The target is a cyclic nucleotide-binding domain-containing protein: MLLKDEVGMLQRVPLFSGIEPTKLKLLAFTSDRVSYSAGQILFRQGDEGDAAYVILSGSADILVDSDSGPIKVAELVPNSIVGEIAILCNSSRTATVRAASPVEALRIRKDHFLRLMKEFPEMTIEMVRVLADRLSHTTADLIDARSAK

The starting design is a minibinder of 66 residues: SLDEMLEQRRGDAAQLEQFLERYQPILERLALDEAGRRRVDEALADFRRIAEEADRAEYEFLADNQ

Predicted starting complex, target first:
């Protein structure tokens, strides 16, 4: 995949929407390309967060542990970012991410991600929206469960 | 399970609150100019609305399932 195509994909990630293309090019250049086969785990719930991942191709499932086993709570598609929360909140991984197809991803190291956050503090605003969307979805789940019976 | 749904919602709410507390100095710096202040105010207003909806939904859920 050409570097310009990777920069184009990064520009479409909401968290990076305020970052100039030359900085996104540097981010892509200094990040690792990683590949996963269908069924492979990118990271597990409870793991230490050492990187964030941007999906370049393929799809992945977000799974959360439950009493009846892992539950799929979301799907990742190209231009999705995952794993950023553990880095930014200095917490363990809150979910397991499993490739649903062959996946290519850009792996952004924690220290590079945090430096970008310092340089572009508007990423903080976008992160509030990410976390608020997650809360809105789990709130909707409670409402749906109440309505179902 | 219902307990797991409550745990997930509470976890998401706590994570958002912890993020806001941890990065409040950056948000305050963004708010020093007019454009940044407007964007920060909009994001915080959205957060408060969602948090209030979440608290209300949990309260009603607990009332129905106690």
């Amino acid at each position: 995949m050409l570097l310009k195509d990777e920069v184009g994909m990064l520009q479409r990630v909401p968290l990076f929407s305020g970052i100039e293309p030359t900085k996104l090019k540097l981010l892509a250049f200094t990040s690792d390309r990683v590949s996963y086969s269908a069924g492979q785990i990118l990271f597990r719930q409870g793991d230490e967060g050492d990187a964030a991942y941007v999906i370049l191709s393929g799809s992945a499932d977000i799974l959360v542990d439950s009493d009846s086993g892992p539950i799929k709570v979301a799907e990742l598609v190209p231009n999705s970012i995952v794993g950023e929360i553990a880095i930014l909140c200095n917490s363990s991984r809150t979910a397991t991410v499993r490739a649903a197809s062959p996946v290519e991803a850009l792996r952004i190291r924690k220290d590079h991600f945090l430096r970008l956050m310092k340089e572009f503090p508007e990423m903080t605003i976008e992160m509030v929206r990410v976390l608020a969307d997650r809360l809105s979805h789990t709130t909707a789940d409670l409402i749906d469960a109440r309505s179902a019976k | 399970s219902l307990d797991e749904m409550l745990e997930q919602r509470r976890g998401d709410a706590a994570q958002l609150e912890q993020f806001l507390e941890r990065y409040q100095p950056i948000l305050e710096r963004l708010a020093l100019d007019e454009a940044g202040r407007r964007r920060v105010d909009e994001a915080l207003a959205d957060f408060r609305r969602i948090a209030e909806e979440a608290d209300r939904a949990e309260y009603e859920f607990l009332a129905d399932n106690q």

The binder's two helices lie against a mostly helical site. There the target offers nonpolar side chains, including Leu88, Ile125, Val128, Leu131 and Leu135, interspersed with the positive charges of Arg129, Arg134 and Arg146. All structures and binding outcomes here are computed, and none has been measured. Each candidate makes two changes to the current lead, initially the starting design, and is compared with it.

The first candidate changes glutamate 4 to arginine and aspartate 12 to tyrosine. Predicted affinity is about the same, so neither is kept. Position 4 escapes a like charge on target Asp67 but loses a hydrogen bond to its backbone. Binder Tyr12 packs against target Arg134, Leu135 and Thr138, giving up aspartate's salt bridge and hydrogen bond. Gains and losses may cancel.

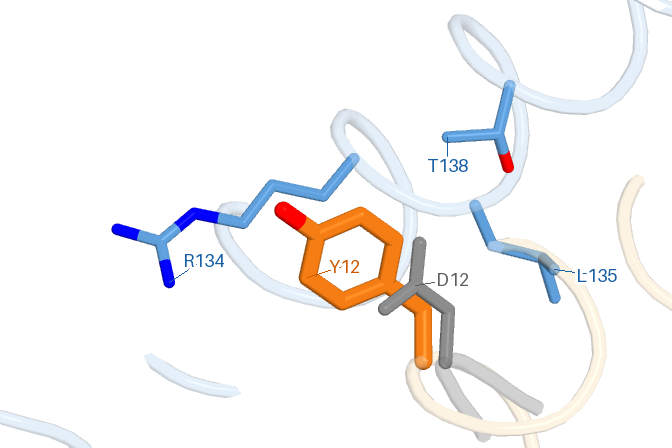
Aspartate 12 to tyrosine, with the old side chain gray, the new one orange, and target Arg134, Leu135 and Thr138 blue. In every panel, a dashed line is a polar contact in that particular model; the discussion ignores those that don't recur across predictions.

Changing leucine 27 to glutamine and phenylalanine 61 to glutamine gives a candidate predicted to bind far worse. The original side chains rest on target Thr124 and Leu142, respectively. The new complex cannot be modelled reliably, but polar amides probably substitute poorly for this nonpolar packing.

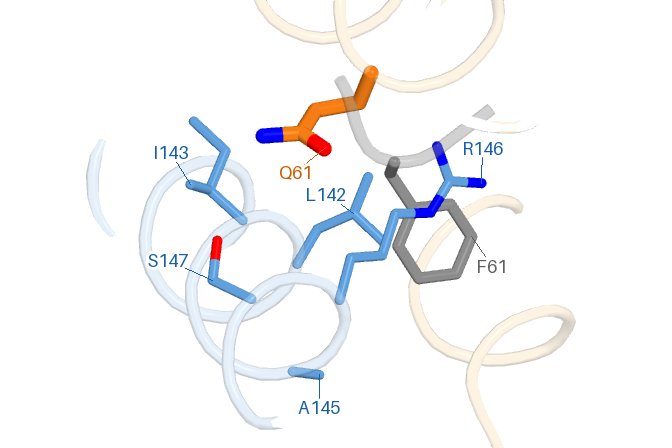
Phenylalanine 61 to glutamine, near target Leu142 and Arg146.

With methionine 5 to arginine and isoleucine 50 to alanine, predicted affinity increases, and this becomes the current lead. Binder Ala50 still meets target Ala132 and Leu135 but leaves Ser136, while binder Arg5 keeps only the contact with target Ala145. The first helix gains packing on target Ile71 and Val73. A smaller residue at 50 may let the binder settle differently, though either change could be responsible.

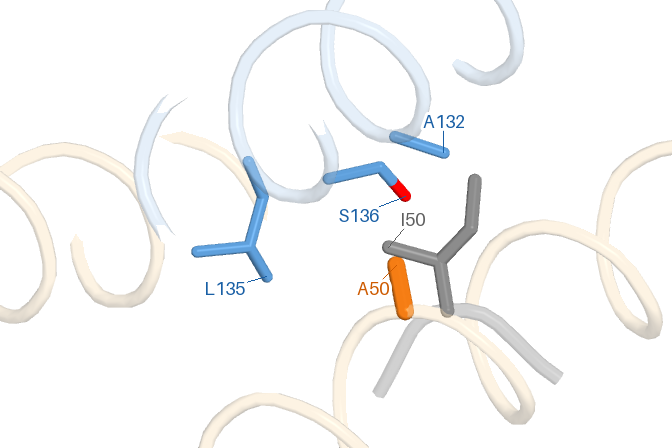
Isoleucine 50 to alanine, beside target Ala132, Leu135 and Ser136.

Next come glutamate 4 to tyrosine and leucine 30 to histidine. The predicted effect is neutral, and the lead stands. Binder Tyr4 trades a hydrogen bond to target Ser66 for packing on Val73. Binder His30 preserves leucine's contacts and adds a hydrogen bond to target Glu122, suggesting that this spot tolerates some polarity.

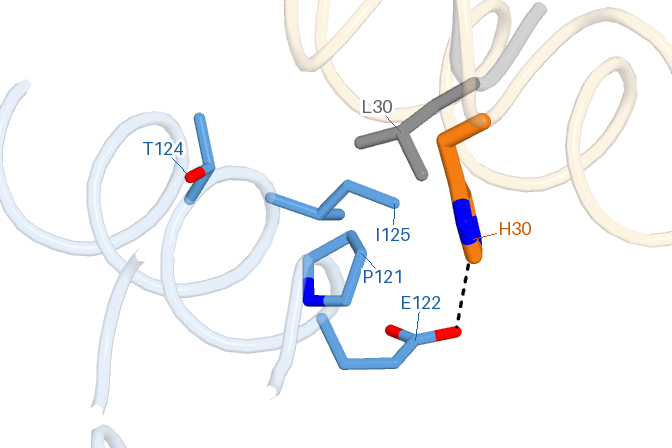
Leucine 30 to histidine, by target Pro121, Glu122 and Ile125.

The candidate with glutamate 4 to alanine and arginine 39 to glutamate ranks better, and both changes are carried forward. Binder Ala4 retains packing on target Ile71 but loses the hydrogen bond to Ser66. Position 39 stays against target Ile125 and gives up a salt bridge to Glu126. These contacts do not explain the gain, although an acid may suit the nearby target Arg129.

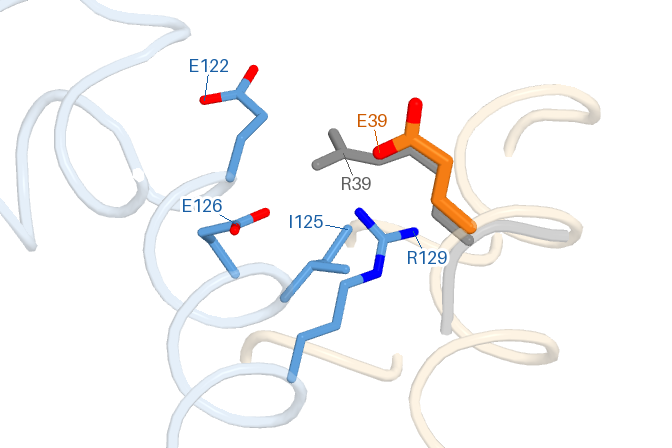
Arginine 39 to glutamate, among target Ile125, Glu126 and Arg129.

Glutamate 39 to glutamine, paired with glutamate 53 to lysine, leaves predicted affinity essentially unchanged, and the lead stays. Binder Gln39 still lies on target Ile125, and binder Lys53 reaches target Thr139, which glutamate only grazed. A negative charge seems dispensable at both positions.

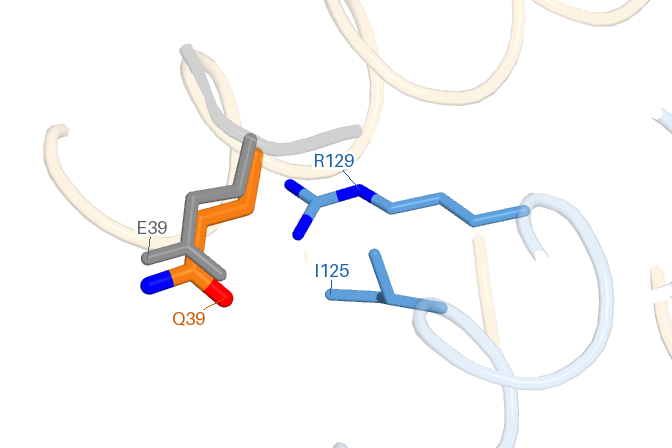
Glutamate 39 to glutamine, near target Ile125 and Arg129.

Leucine 16 to lysine with alanine 43 to valine is expected to make a much weaker binder. In the lead, Leu16 sits on target Leu131 and Ala132, and Ala43 on target Val128. No dependable binding arrangement emerges for the candidate. Burying a charge at 16 or crowding the space at 43 could each account for that.

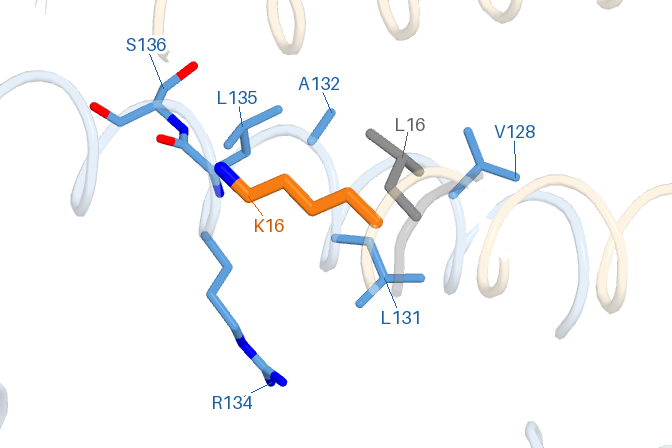
Leucine 16 to lysine, overlaid on the earlier design's pose, near target Leu131 and Ala132.

After tyrosine 23 to arginine and aspartate 46 to phenylalanine, predicted affinity decreases. Binder Tyr23 packs on target Leu88 and Thr124 and hydrogen bonds to the Leu88 backbone, whereas arginine keeps only the Thr124 contact. Binder Phe46 gains target Ala132 and Asp133, apparently too little to compensate.

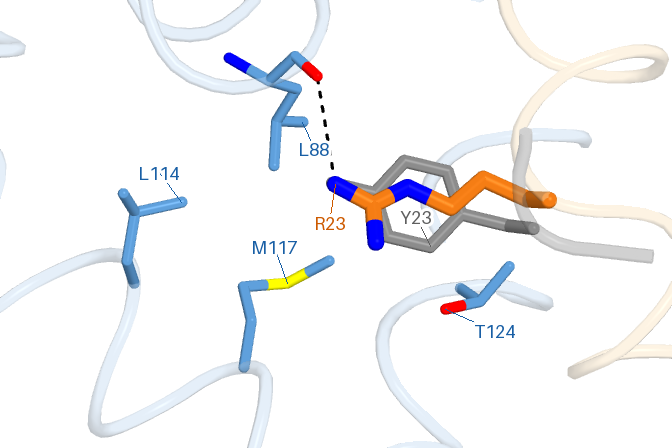
Tyrosine 23 to arginine, beside target Leu88 and Thr124.

For phenylalanine 19 to serine and glutamate 60 to alanine, the predicted effect is strongly negative, and the binder's placement becomes uncertain. Binder Phe19 nestles among target Leu88, Cys89, Thr124, Met127, Val128 and Leu131, a hollow that serine is probably too small and polar to fill. Alanine at 60 also cannot replace glutamate's salt bridge to target Arg146.

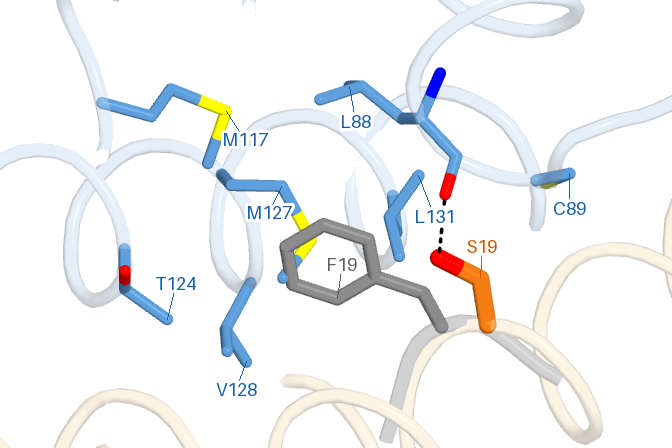
Phenylalanine 19 to serine, amid target Leu88, Met127, Val128 and Leu131.

Another candidate combines glutamine 15 to methionine with alanine 43 to leucine. It ranks far worse. Binder Met15 stays on target Ile85 but loses the hydrogen bond to Thr94. Binder Leu43 adds contact with target Ile125 while binder Leu27 and Val40 lose theirs, hinting that the extra bulk displaces its neighbors.

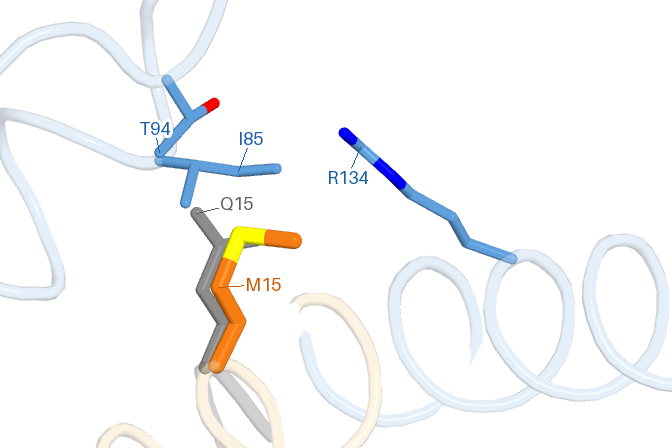
Glutamine 15 to methionine, near target Ile85, Thr94 and Arg134.

Predicted affinity decreases sharply with isoleucine 26 to serine and alanine 43 to aspartate. Binder Ser26 loses most of isoleucine's packing on target Pro121 and Thr124. Binder Asp43 forms a salt bridge with target Arg129 but leaves Val128, and binder Ala50 also lifts away. The new ion pair seems a poor exchange for so much packing.

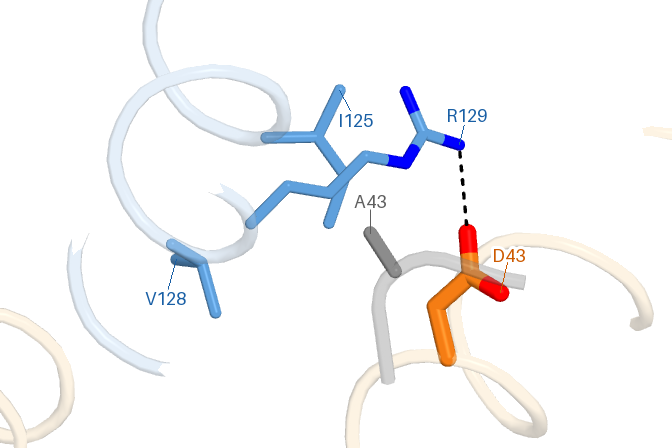
Alanine 43 to aspartate, by target Ile125, Val128 and Arg129.

The pairing of leucine 30 to lysine and alanine 43 to tryptophan is predicted to bind far worse, with no trustworthy model of the complex. Lysine puts a charge where leucine covered target Pro121 and Ile125. Tryptophan is probably too large for alanine's place against target Val128, in line with the other substitutions at 43.

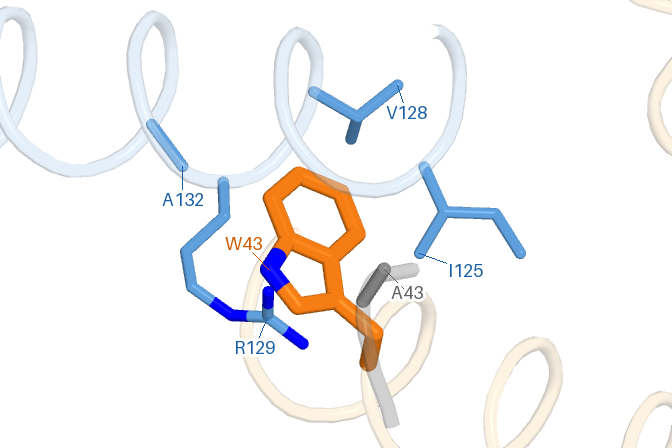
Alanine 43 to tryptophan, near target Ile125, Val128 and Arg129.

Alanine 13 to leucine and glutamate 42 to methionine together rank level with the lead and are not kept. Position 13 meets target Leu135 with either side chain, so it appears to have room. Binder Met42 forfeits a salt bridge to target Arg129, a loss that may be small or offset by new packing between binder Leu16 and target Val128.

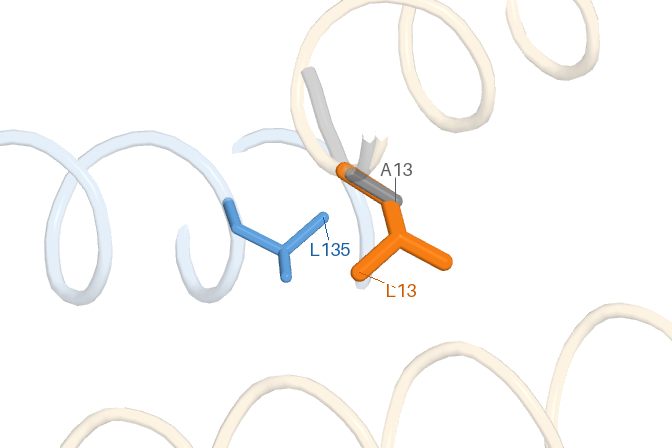
Alanine 13 to leucine, against target Leu135.

With arginine 9 to leucine and glutamine 15 to glutamate, the candidate is expected to be a stronger binder, and it becomes the current lead. Position 9 shifts its packing from target Thr138 to Thr139. Binder Glu15 keeps the contact with target Ile85 and the hydrogen bond to Thr94, and adds a salt bridge to Arg134. Both changes remove net positive charge near that arginine, which may help.

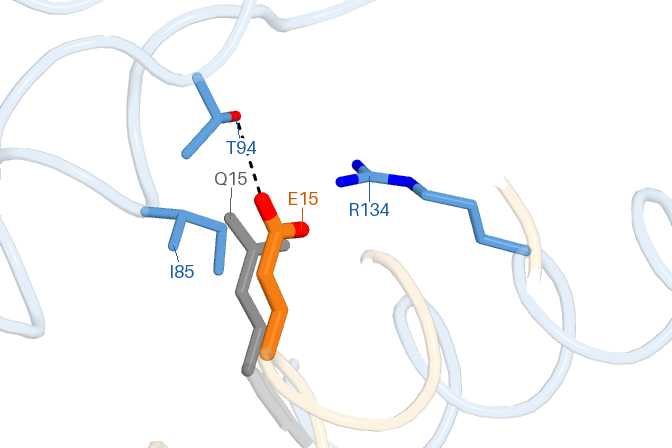
Glutamine 15 to glutamate, among target Ile85, Thr94 and Arg134.

Changing glutamate 15 to tryptophan and alanine 43 to glutamine has a large negative predicted effect. Binder Trp15 spreads over target Ile85, Cys89 and Thr94 but loses both polar bonds. Binder Gln43 leaves target Val128 for Ile125 and Arg129, and binder Phe19 and Tyr23 each lose some packing. Added bulk at either position may unseat the first helix.

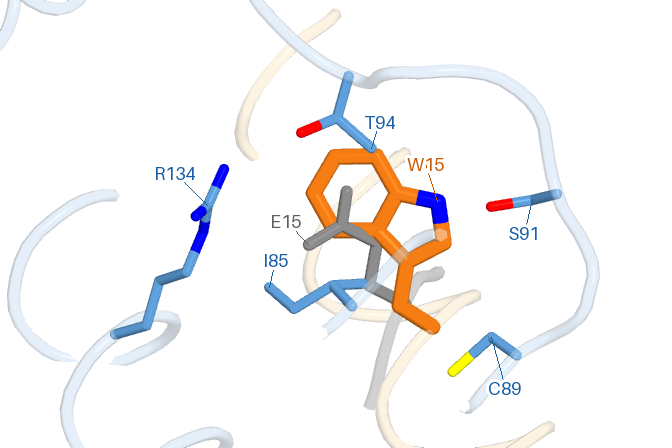
Glutamate 15 to tryptophan, near target Ile85, Cys89 and Thr94.

Glutamate 53 to arginine and aspartate 64 to glutamate make no real difference to predicted affinity, so the lead is unchanged. Binder Arg53 only brushes the target around Ser136 and Thr139, and the longer acid at 64 preserves the salt bridge to target Arg146.

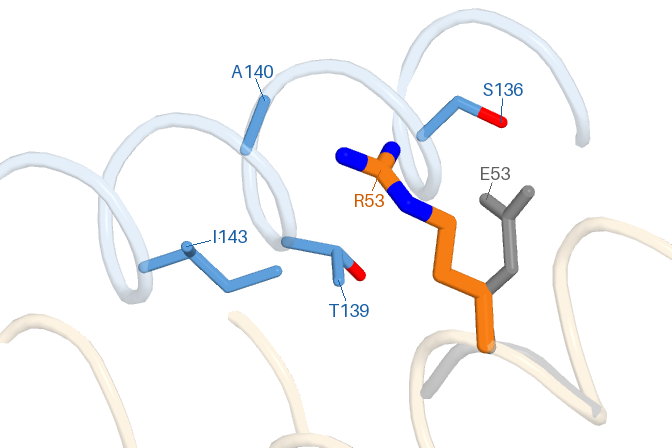
Glutamate 53 to arginine, near target Ser136, Thr139 and Ile143.

A candidate with glutamate 15 to serine and phenylalanine 47 to tyrosine is predicted to bind about as well as the lead, and is not adopted. Either ring at 47 merely skims target Val128 and Ala132. Binder Ser15 loses the bonds to target Thr94 and Arg134, so these appear optional. That casts doubt on crediting the earlier gain to Glu15, and points toward position 43 in the losses involving methionine and tryptophan at 15.

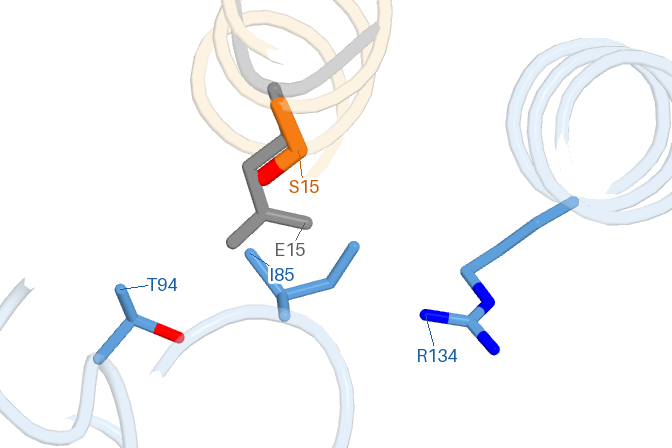
Glutamate 15 to serine, by target Ile85, Thr94 and Arg134.

Tyrosine 23 to methionine with glutamate 53 to serine ranks much worse. Like arginine before it, binder Met23 keeps target Thr124 but loses both the packing and the backbone hydrogen bond at Leu88. Position 53 has little contact before or after and has tolerated other changes, so losing the tyrosine is the likelier cause.

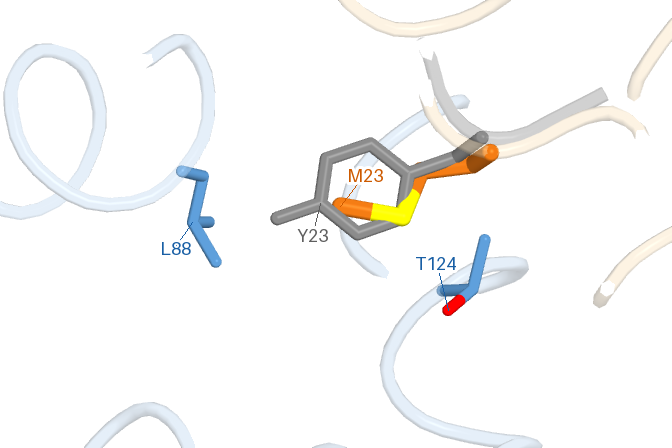
Tyrosine 23 to methionine, beside target Leu88 and Thr124.

The best design overall carries Ala4, Arg5, Leu9, Glu15, Glu39 and Ala50. It is predicted to bind far better than the start, with a confidently modelled interface in which binder Arg5 and Glu39 now form salt bridges with target Asp141 and Arg129, respectively.

Its sequence is: SLDARLEQLRGDAAELEQFLERYQPILERLALDEAGRREVDEALADFRRAAEEADRAEYEFLADNQ

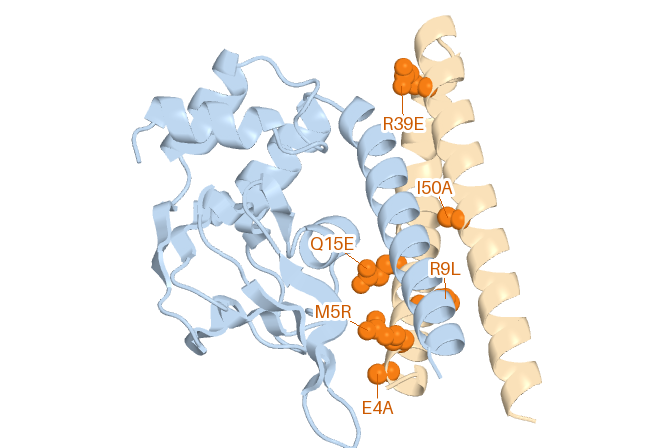
The final complex, with the target pale blue, the binder pale orange and side chains that differ from the start as orange spheres.

Because every change came in a pair, the lessons for single positions are inferences. The predictions favor a nonpolar core on the binder: Phe19 in the hollow between target Leu88 and Leu131, supported by Leu16, Ile26 and Leu27, with Phe61 farther along on target Leu142. At 23 they favor tyrosine, which both packs on target Leu88 and bonds to its backbone. Alanine suits position 50 and especially position 43, where every candidate with a larger residue ranks far worse.

Around this core, the favored design sets acids at 15, 39, 42, 60 and 64 against the target's arginines, although those at 15, 39 and 42 appear replaceable. Positions 4, 13 and 53 accept varied side chains. The predictions argue against enlarging position 43, replacing Tyr23, or trading core packing for polar or charged groups, even when a new salt bridge results.